Researcher: The target is the lipoyl-binding domain of mitochondrial glycine cleavage system H protein 3 from Arabidopsis thaliana.

Target sequence: VATIGITDHAQDHLGEVVFVELPEANSSVSKEKSFGAVESVKATSEILSPISGEVIEVNTKLTESPGLINSSPYEDGWMIKVK

Starting minibinder: GHHSEEERRLPYEIRPRKNGEYDGAHPLGLDSPEAVEELRRLREEDEDRYYERLIEYAEEYVEIFERNGFSEEVIEDKRENVERVRARYEARKQ

Modelled complex:
């Protein structure tokens, strides 16, 4: 199982995140294909999956608290879990 | 390792075009605390205005990068950002 999120460097480059789009649980992601997006003042970026697999968990807290990507990229700001 | 799942995080990477000329050393701060707060409020209260403001910021970045002599590839990436924001806006209108 892989936990996918963005690095501290990436969140710093994006700046404060204002909205995150994430896939649904039980959907599939494909290597190098977009699974979601991040919107900020500095940039709107699609997030490409580094692997292919089934999404088994989605961090729904990011819908209400997108800033967790900035403040806690490696803990509370994770995005999806893939098997 | 204690928590192999945590160690297997696969970070998203912002893919610089050719040489990474636009890393964290941007010459401007359009994302002031006030701008971020305004956008977060608009996202909840007025999605049309939210996207209009995001598009304005994206377009301003294109102008700024053009004026500061960044490479054509970096500037084109900023133009693509404008298109990405516009596309997301149209998708949300249904």
């Amino acid at each position: 199982v892989a936990t996918i999120g963005i690095t501290d460097h990436a969140q710093d480059h994006l700046g404060e995140v204002v909205f995150v789009e994430l896939p649904e649980a039980n959907s599939s992601v494909s290597k190098e294909k977009s699974f979601g997006a991040v919107e900020s003042v500095k940039a709107t970026s699609e997030i490409l999956s580094p692997i292919s697999g089934e999404v088994i968990e989605v961090n729904t807290k990011l819908t209400e608290s997108p800033g967790l990507i900035n403040s806690s990229p490696y803990e509370d700001g994770w995005m999806i879990k893939v098997k | 390792g204690h928590h192999s799942e945590e160690e297997r995080r696969l970070p998203y990477e912002i893919r610089p075009r050719k040489n990474g000329e636009y890393d964290g050393a941007h010459p401007l701060g359009l994302d002031s605390p006030e701008a971020v707060e305004e956008l977060r409020r608009l996202r909840e209260e007025d999605e049309d205005r939210y996207y209009e403001r995001l598009i304005e910021y994206a377009e301003e970045y294109v102008e700024i990068f053009e004026r500061n002599g960044f490479s054509e590839e970096v500037i084109e990436d900023k133009r693509e950002n404008v298109e990405r924001v516009r596309a997301r806006y149209e998708a949300r209108k249904q």

Modeller: Every structure and binding outcome here is computed, and none is measured.

Researcher: The first design puts Y61F in the binder's second helix. Is predicted binding enhanced?

Modeller: No, it is essentially unaltered. Neither version can be placed reliably on the target, so no contacts show what removing the hydroxyl does. The starting binder remains the parent sequence.

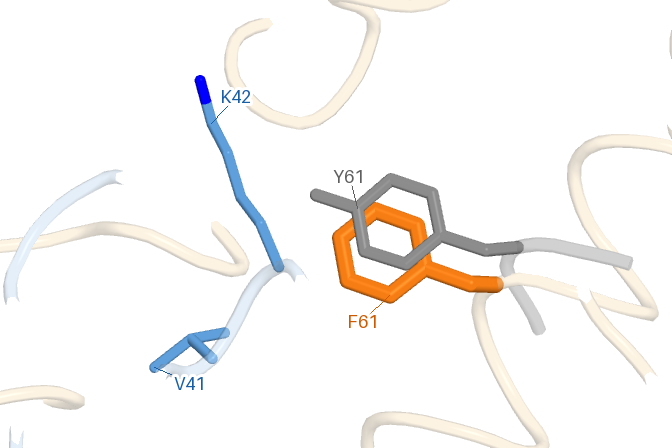
Binder swap Y61F near target V41 and K42, with the old side chain gray, the new one orange and target residues blue. These views use one predicted model apiece and draw its polar contacts as dashes; the text counts only contacts that most of the models share.

Researcher: Next is P11F, in the strand of that still unplaced binder. Should it bind better or worse than the parent sequence?

Modeller: Better; predicted binding improves. The binder now docks credibly, with F11 against target T7. Proline lacks a backbone NH and suits strands poorly, so its removal may matter as much as the added ring. P11F carries forward.

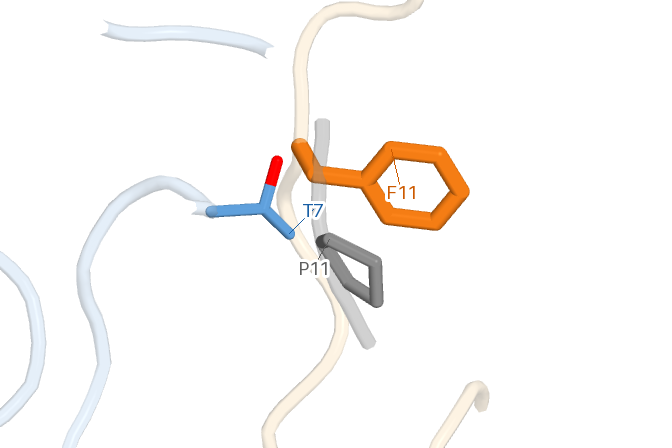
Binder swap P11F beside target T7, with the old binder laid onto the new pose.

Researcher: Binder loop residue I14 rests against target A10 and H13. If I14F were made, would binding suffer?

Modeller: No, it is expected to hold steady. The ring keeps target A10 and exchanges H13 for L14, S45 and I47. New polar contacts appear elsewhere too, yet bring no clear benefit. The parent sequence stays.

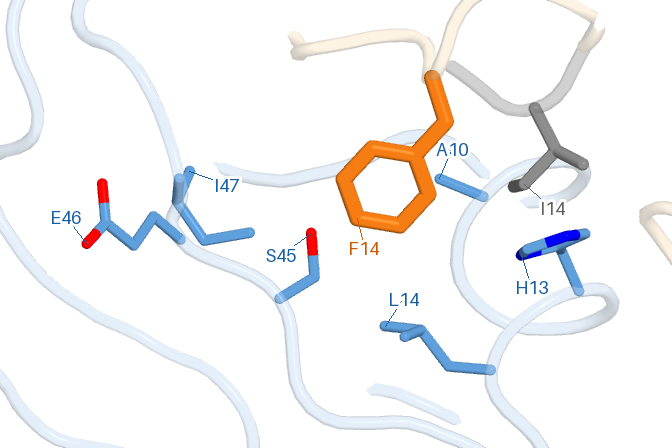
Binder swap I14F, overlaid near target A10, H13, L14, S45 and I47.

Researcher: G1, at the binder's tip, has no lasting target contact. Does G1S enhance predicted binding?

Modeller: No, it is essentially unaltered. Serine finds no steady partner either, while contacts elsewhere come and go. The swap is set aside.

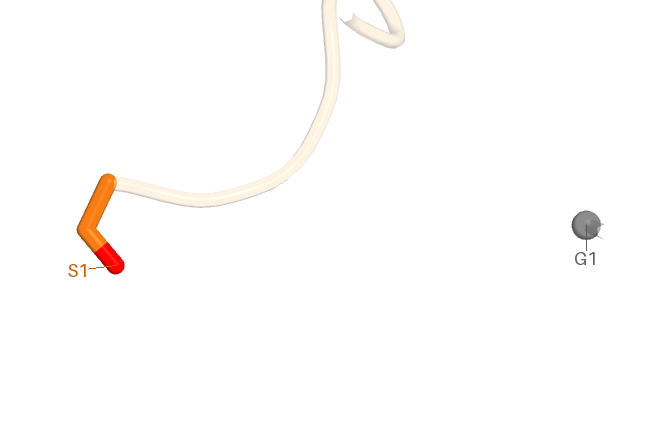
Binder swap G1S in overlay, with no target residue close enough to draw.

Researcher: Consider E6L, R9L, L30Y and R88L together. Binder E6 and R9 have no steady partners, and loop residue L30 grazes target V41. R88, in the binder's third helix, forms salt bridges with target E21 and E39 and touches T44. Better or worse?

Modeller: Far worse; predicted binding drops and no reliable docking remains. Leucine cannot pair with those glutamates, which is a plausible cause, but this design cannot separate the four swaps. None is kept.

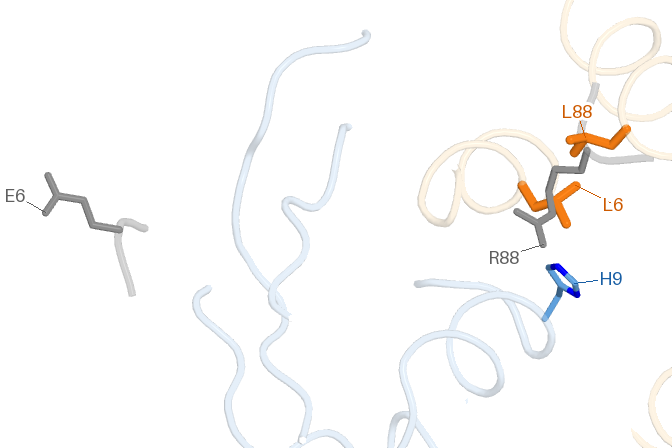
Binder swaps R88L and E6L in overlay, with target H9 drawn.

Researcher: Another design combines E7R, R9T and L10I in the strand with L39F in the first helix. Binder E7 and R9 lack steady contacts, L10 meets target P50, and L39 meets target V18. Would binding suffer?

Modeller: Yes, predicted binding suffers badly, and the binder's placement becomes uncertain. Reshaping two leucines may spoil their hydrophobic fit, though no single swap can be blamed. The parent sequence stays.

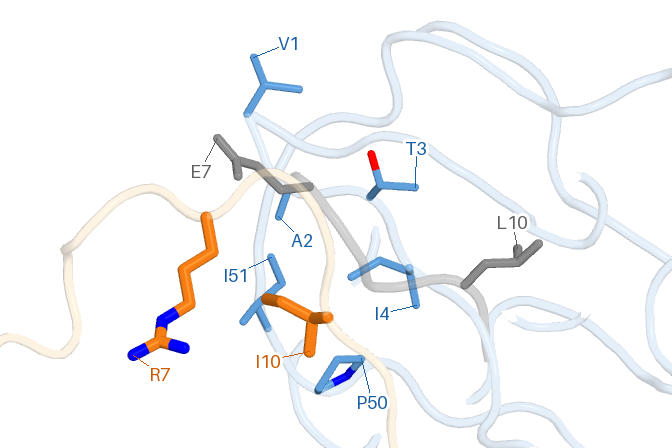
Binder swaps L10I and E7R, overlaid near target V1 to I4, P50 and I51.

Researcher: Now take R8D, F11L, Y12A and Y51R. In the binder strand, R8 brushes target T3, F11 lies against T7, and Y12 grazes T7 and A10. Binder Y51, in the second helix, hydrogen-bonds to target E39. Is predicted binding enhanced?

Modeller: No, it is essentially unaltered. Binder D8 pairs its backbone with target V1 and T3, while A12 pairs with G5 and touches F35. Binder L11 keeps target T7, and R51 forms a salt bridge with E39. Better strand pairing may be offset elsewhere, since binder R88 stops packing against that glutamate. These swaps are dropped.

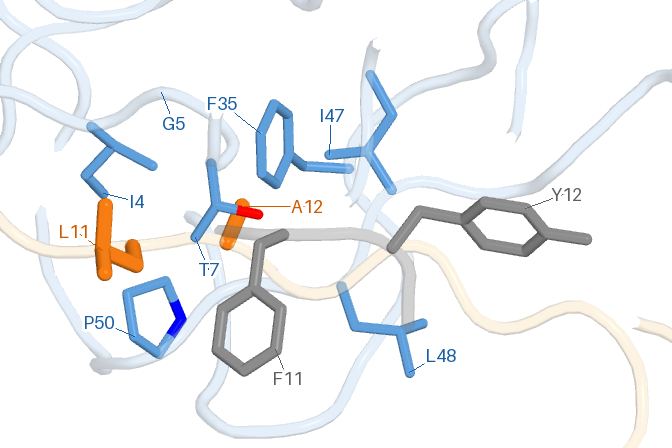
Binder swaps Y12A and F11L, overlaid near target G5, T7, F35 and L48.

Researcher: Suppose I'm deciding whether to order G1S, I14F, H26E and L28P together, all in binder loops. G1 and L28 have no steady partners, I14 touches target A10 and H13, and H26 touches target K42. Better or worse than the parent sequence?

Modeller: Better; predicted binding improves, and all four carry forward. Binder F14 settles against target I6, A10, L14 and S45, a largely hydrophobic patch. Binder E26 only skims target K42, and S1 and P28 make no lasting contact. G1S and I14F were each neutral alone, so the gain may come from the other swaps or from the combination. The contacts don't settle which.

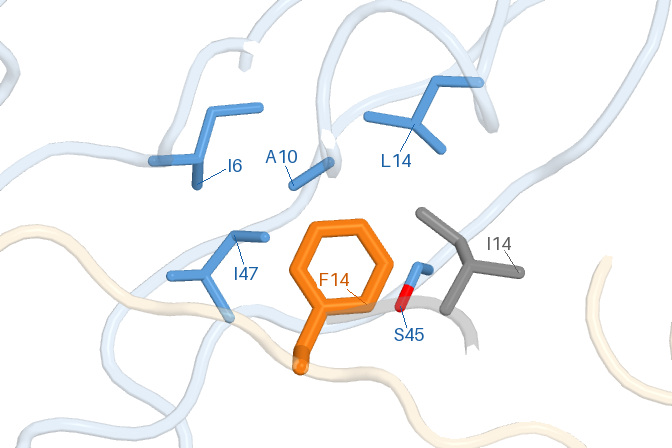
Binder swap I14F, overlaid among target I6, A10, L14, S45 and I47.

Researcher: Binder Y12 now pairs its backbone with target G5 and T7 and leans on L48. If Y12Q were made, would binding suffer?

Modeller: No, it is predicted to improve slightly. Glutamine preserves the pairing, hydrogen-bonds to the backbone of target L48 and touches P50, while binder F11 gains target T3. A slimmer side chain may fit more easily here. Y12Q joins the parent sequence.

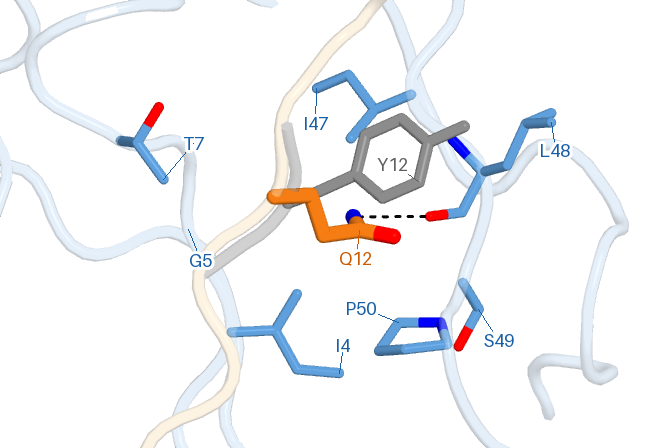
Binder swap Y12Q near target G5, T7, L48 and P50.

Researcher: Binder loop residue R15 has no consistent partner. Does R15L enhance predicted binding?

Modeller: No, it is essentially unaltered. Leucine reaches target H9 and H13, and binder P16 and R17 also meet H13. However, binder F11, E13 and F14 each give up some packing, so the changes may cancel. The swap is not kept.

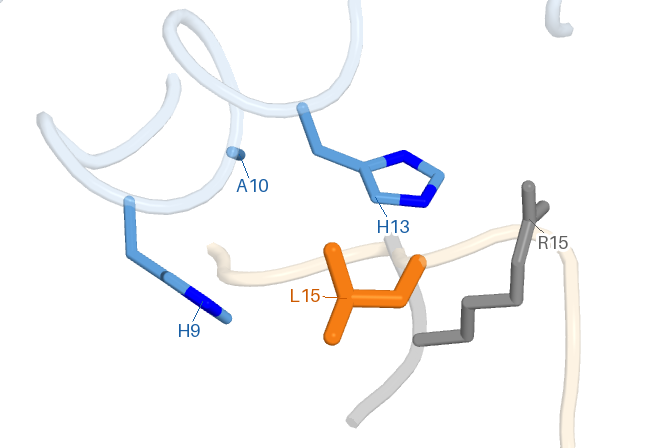
Binder swap R15L beside target H9, A10 and H13.

Researcher: Next come R9M, R15Y, L39Y and R40L. Binder R9 hydrogen-bonds to the backbone of target Y74, and R15 is unengaged. In the first helix, L39 and R40 both touch target V18, with L39 also on V41. Does this design bind better or worse?

Modeller: Far worse; modelled binding drops, leaving no trustworthy placement. Crowding around target V18 or losing the bond to Y74 could contribute, but neither is isolated. The parent sequence stays.

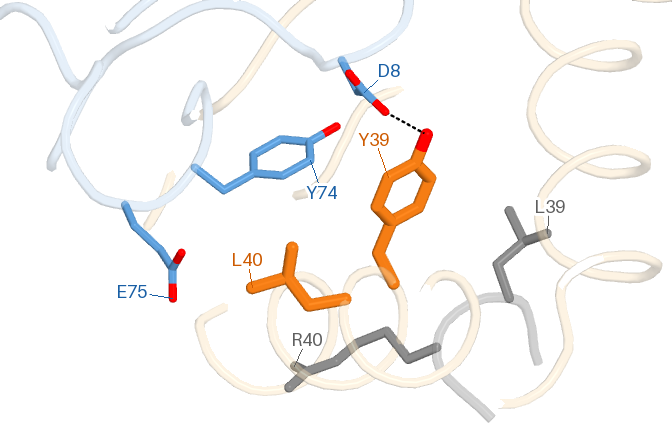
Binder swaps R40L and L39Y in overlay, with target D8, Y74 and E75 drawn.

Researcher: What about F14Y, D31N, R40S and Y61A? Binder F14 covers target I6, A10, L14, S45 and I47. Binder loop residue D31 touches target V41, R40 touches V18, and Y61 touches V41 and K42. Would binding suffer?

Modeller: Yes, it is predicted to suffer. Binder Y14 loses target I6 and I47 while gaining H13, and N31 shifts to target K42. Binder S40 hardly reaches V18, and A61 has no steady contact. A hydroxyl in a hydrophobic patch and two shortened side chains could each cost packing. None carries forward.

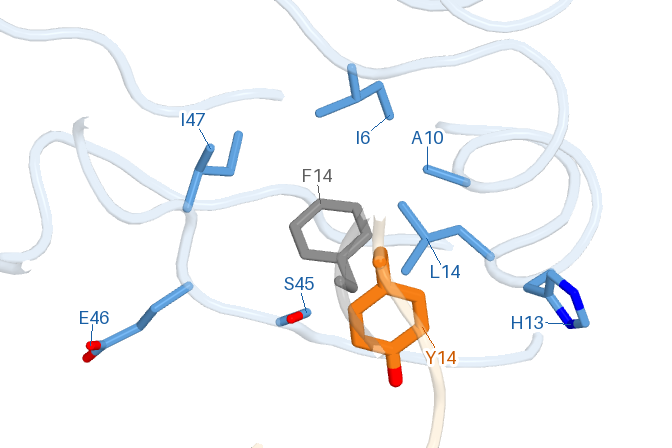
Binder swap F14Y among target I6, A10, H13, L14, S45 and I47.

Researcher: R84, in the binder's third helix, hydrogen-bonds to the backbone of target T44. Is predicted binding enhanced by R84Y?

Modeller: No, it is essentially unaltered. Tyrosine lies against target T44, S45 and E46, perhaps making up in packing for the lost bond, although distant contacts shift too. R84 stays.

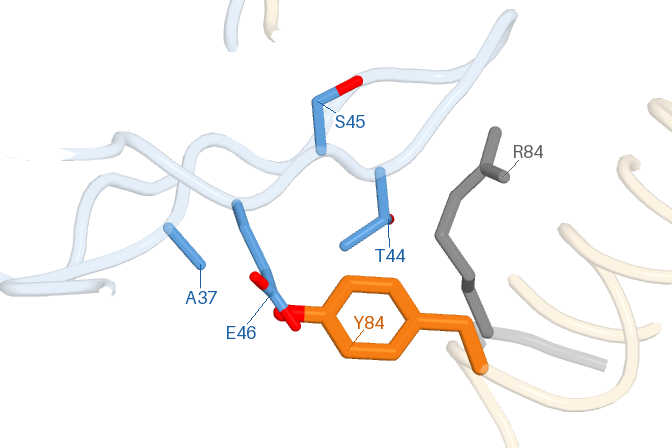
Binder swap R84Y near target A37, T44, S45 and E46.

Researcher: Binder R88 forms salt bridges with target E21 and E39 and rests against A37 and E39. Does R88H bind better or worse than the parent sequence?

Modeller: Far worse; predicted binding drops sharply. Histidine still hydrogen-bonds to both glutamates, but the salt bridges disappear. Binder R84 also loses its bond to target T44, and binder L54 and F14 lose some packing. Histidine is shorter and mostly neutral, so this acidic patch probably needs arginine's reach and charge. That also fits the earlier design containing R88L. R88 stays.

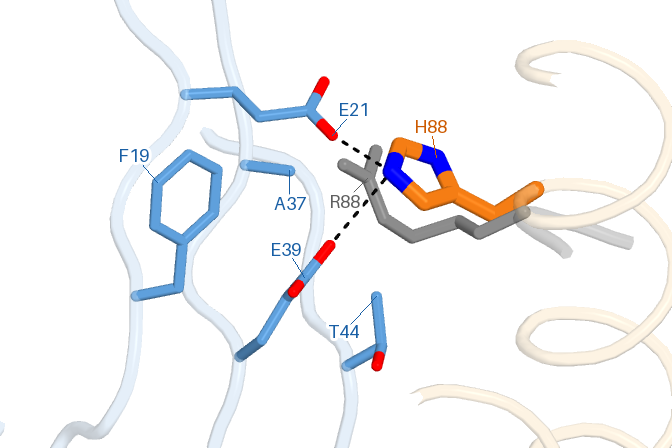
Binder swap R88H near target F19, E21, A37, E39 and T44.

Researcher: R43, in the binder's first helix, lies against target F19. If R43S were made, would binding suffer?

Modeller: No, it is expected to hold steady. Serine still touches target F19, which suggests that this contact needs neither length nor charge. The parent sequence is unchanged.

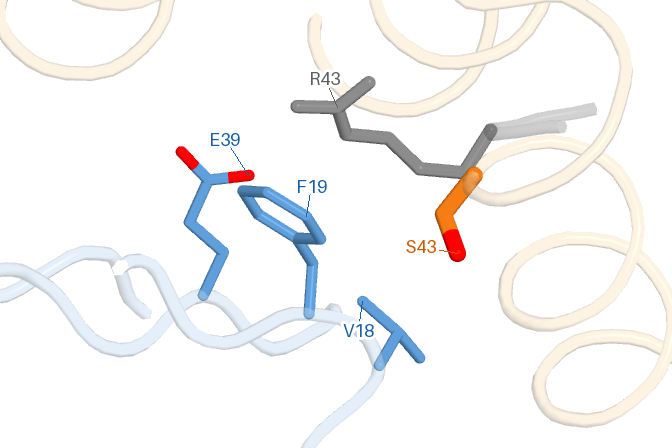
Binder swap R43S beside target V18, F19 and E39.

Researcher: Binder Q12 pairs with target G5 and T7, bonds to the L48 backbone and touches P50. Does Q12L enhance predicted binding?

Modeller: No, it is essentially unaltered. Leucine keeps the backbone pairing and the contact with target P50 but cannot make the side-chain bond to L48. That bond therefore seems dispensable, and glutamine's slight edge over tyrosine more likely reflects fit. Q12 stays.

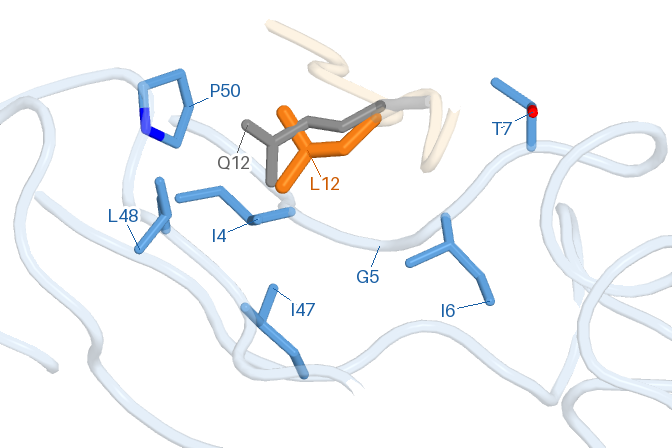
Binder swap Q12L near target G5, T7, L48 and P50.

Researcher: Which design is best overall?

Modeller: The one carrying G1S, P11F, Y12Q, I14F, H26E and L28P: SHHSEEERRLFQEFRPRKNGEYDGAEPPGLDSPEAVEELRRLREEDEDRYYERLIEYAEEYVEIFERNGFSEEVIEDKRENVERVRARYEARKQ

Its predicted binding is far better than the starting binder's, with moderate confidence in the interface.

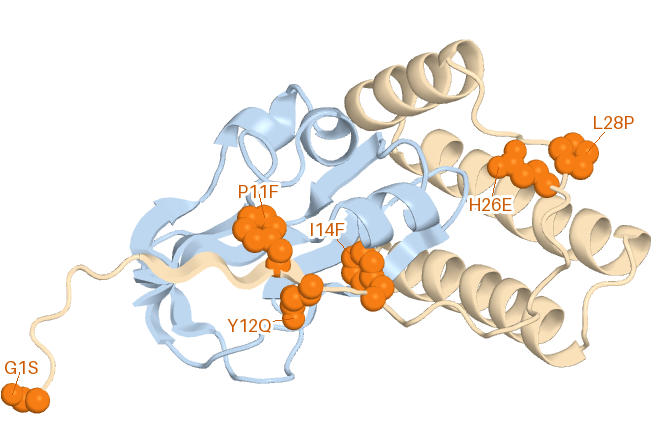
The final complex, with the target pale blue, the binder pale orange and side chains that differ from the start as orange spheres.

Researcher: What does this target want from a binder?

Modeller: The predictions favor an extended stretch, binder positions 6 to 12, pairing its backbone with target V1, T3, G5 and T7. They prefer phenylalanine to proline at 11 and accept glutamine or leucine at 12. Binder F14 occupies the hydrophobic patch around target I6, A10, L14 and I47, although it brings no gain alone. On the helices, binder L39, R40 and Y61 cover target V18, V41 and K42, while positions 43 and 84 tolerate the swaps tried.

The clearest predicted need is a long, positive side chain at binder position 88, facing target E21 and E39. The predictions favor keeping that arginine and avoiding proline at 11. More tentatively, because those swaps came in groups, they argue against reshaping binder L10, enlarging L39, adding a hydroxyl to F14 or trimming R40 and Y61.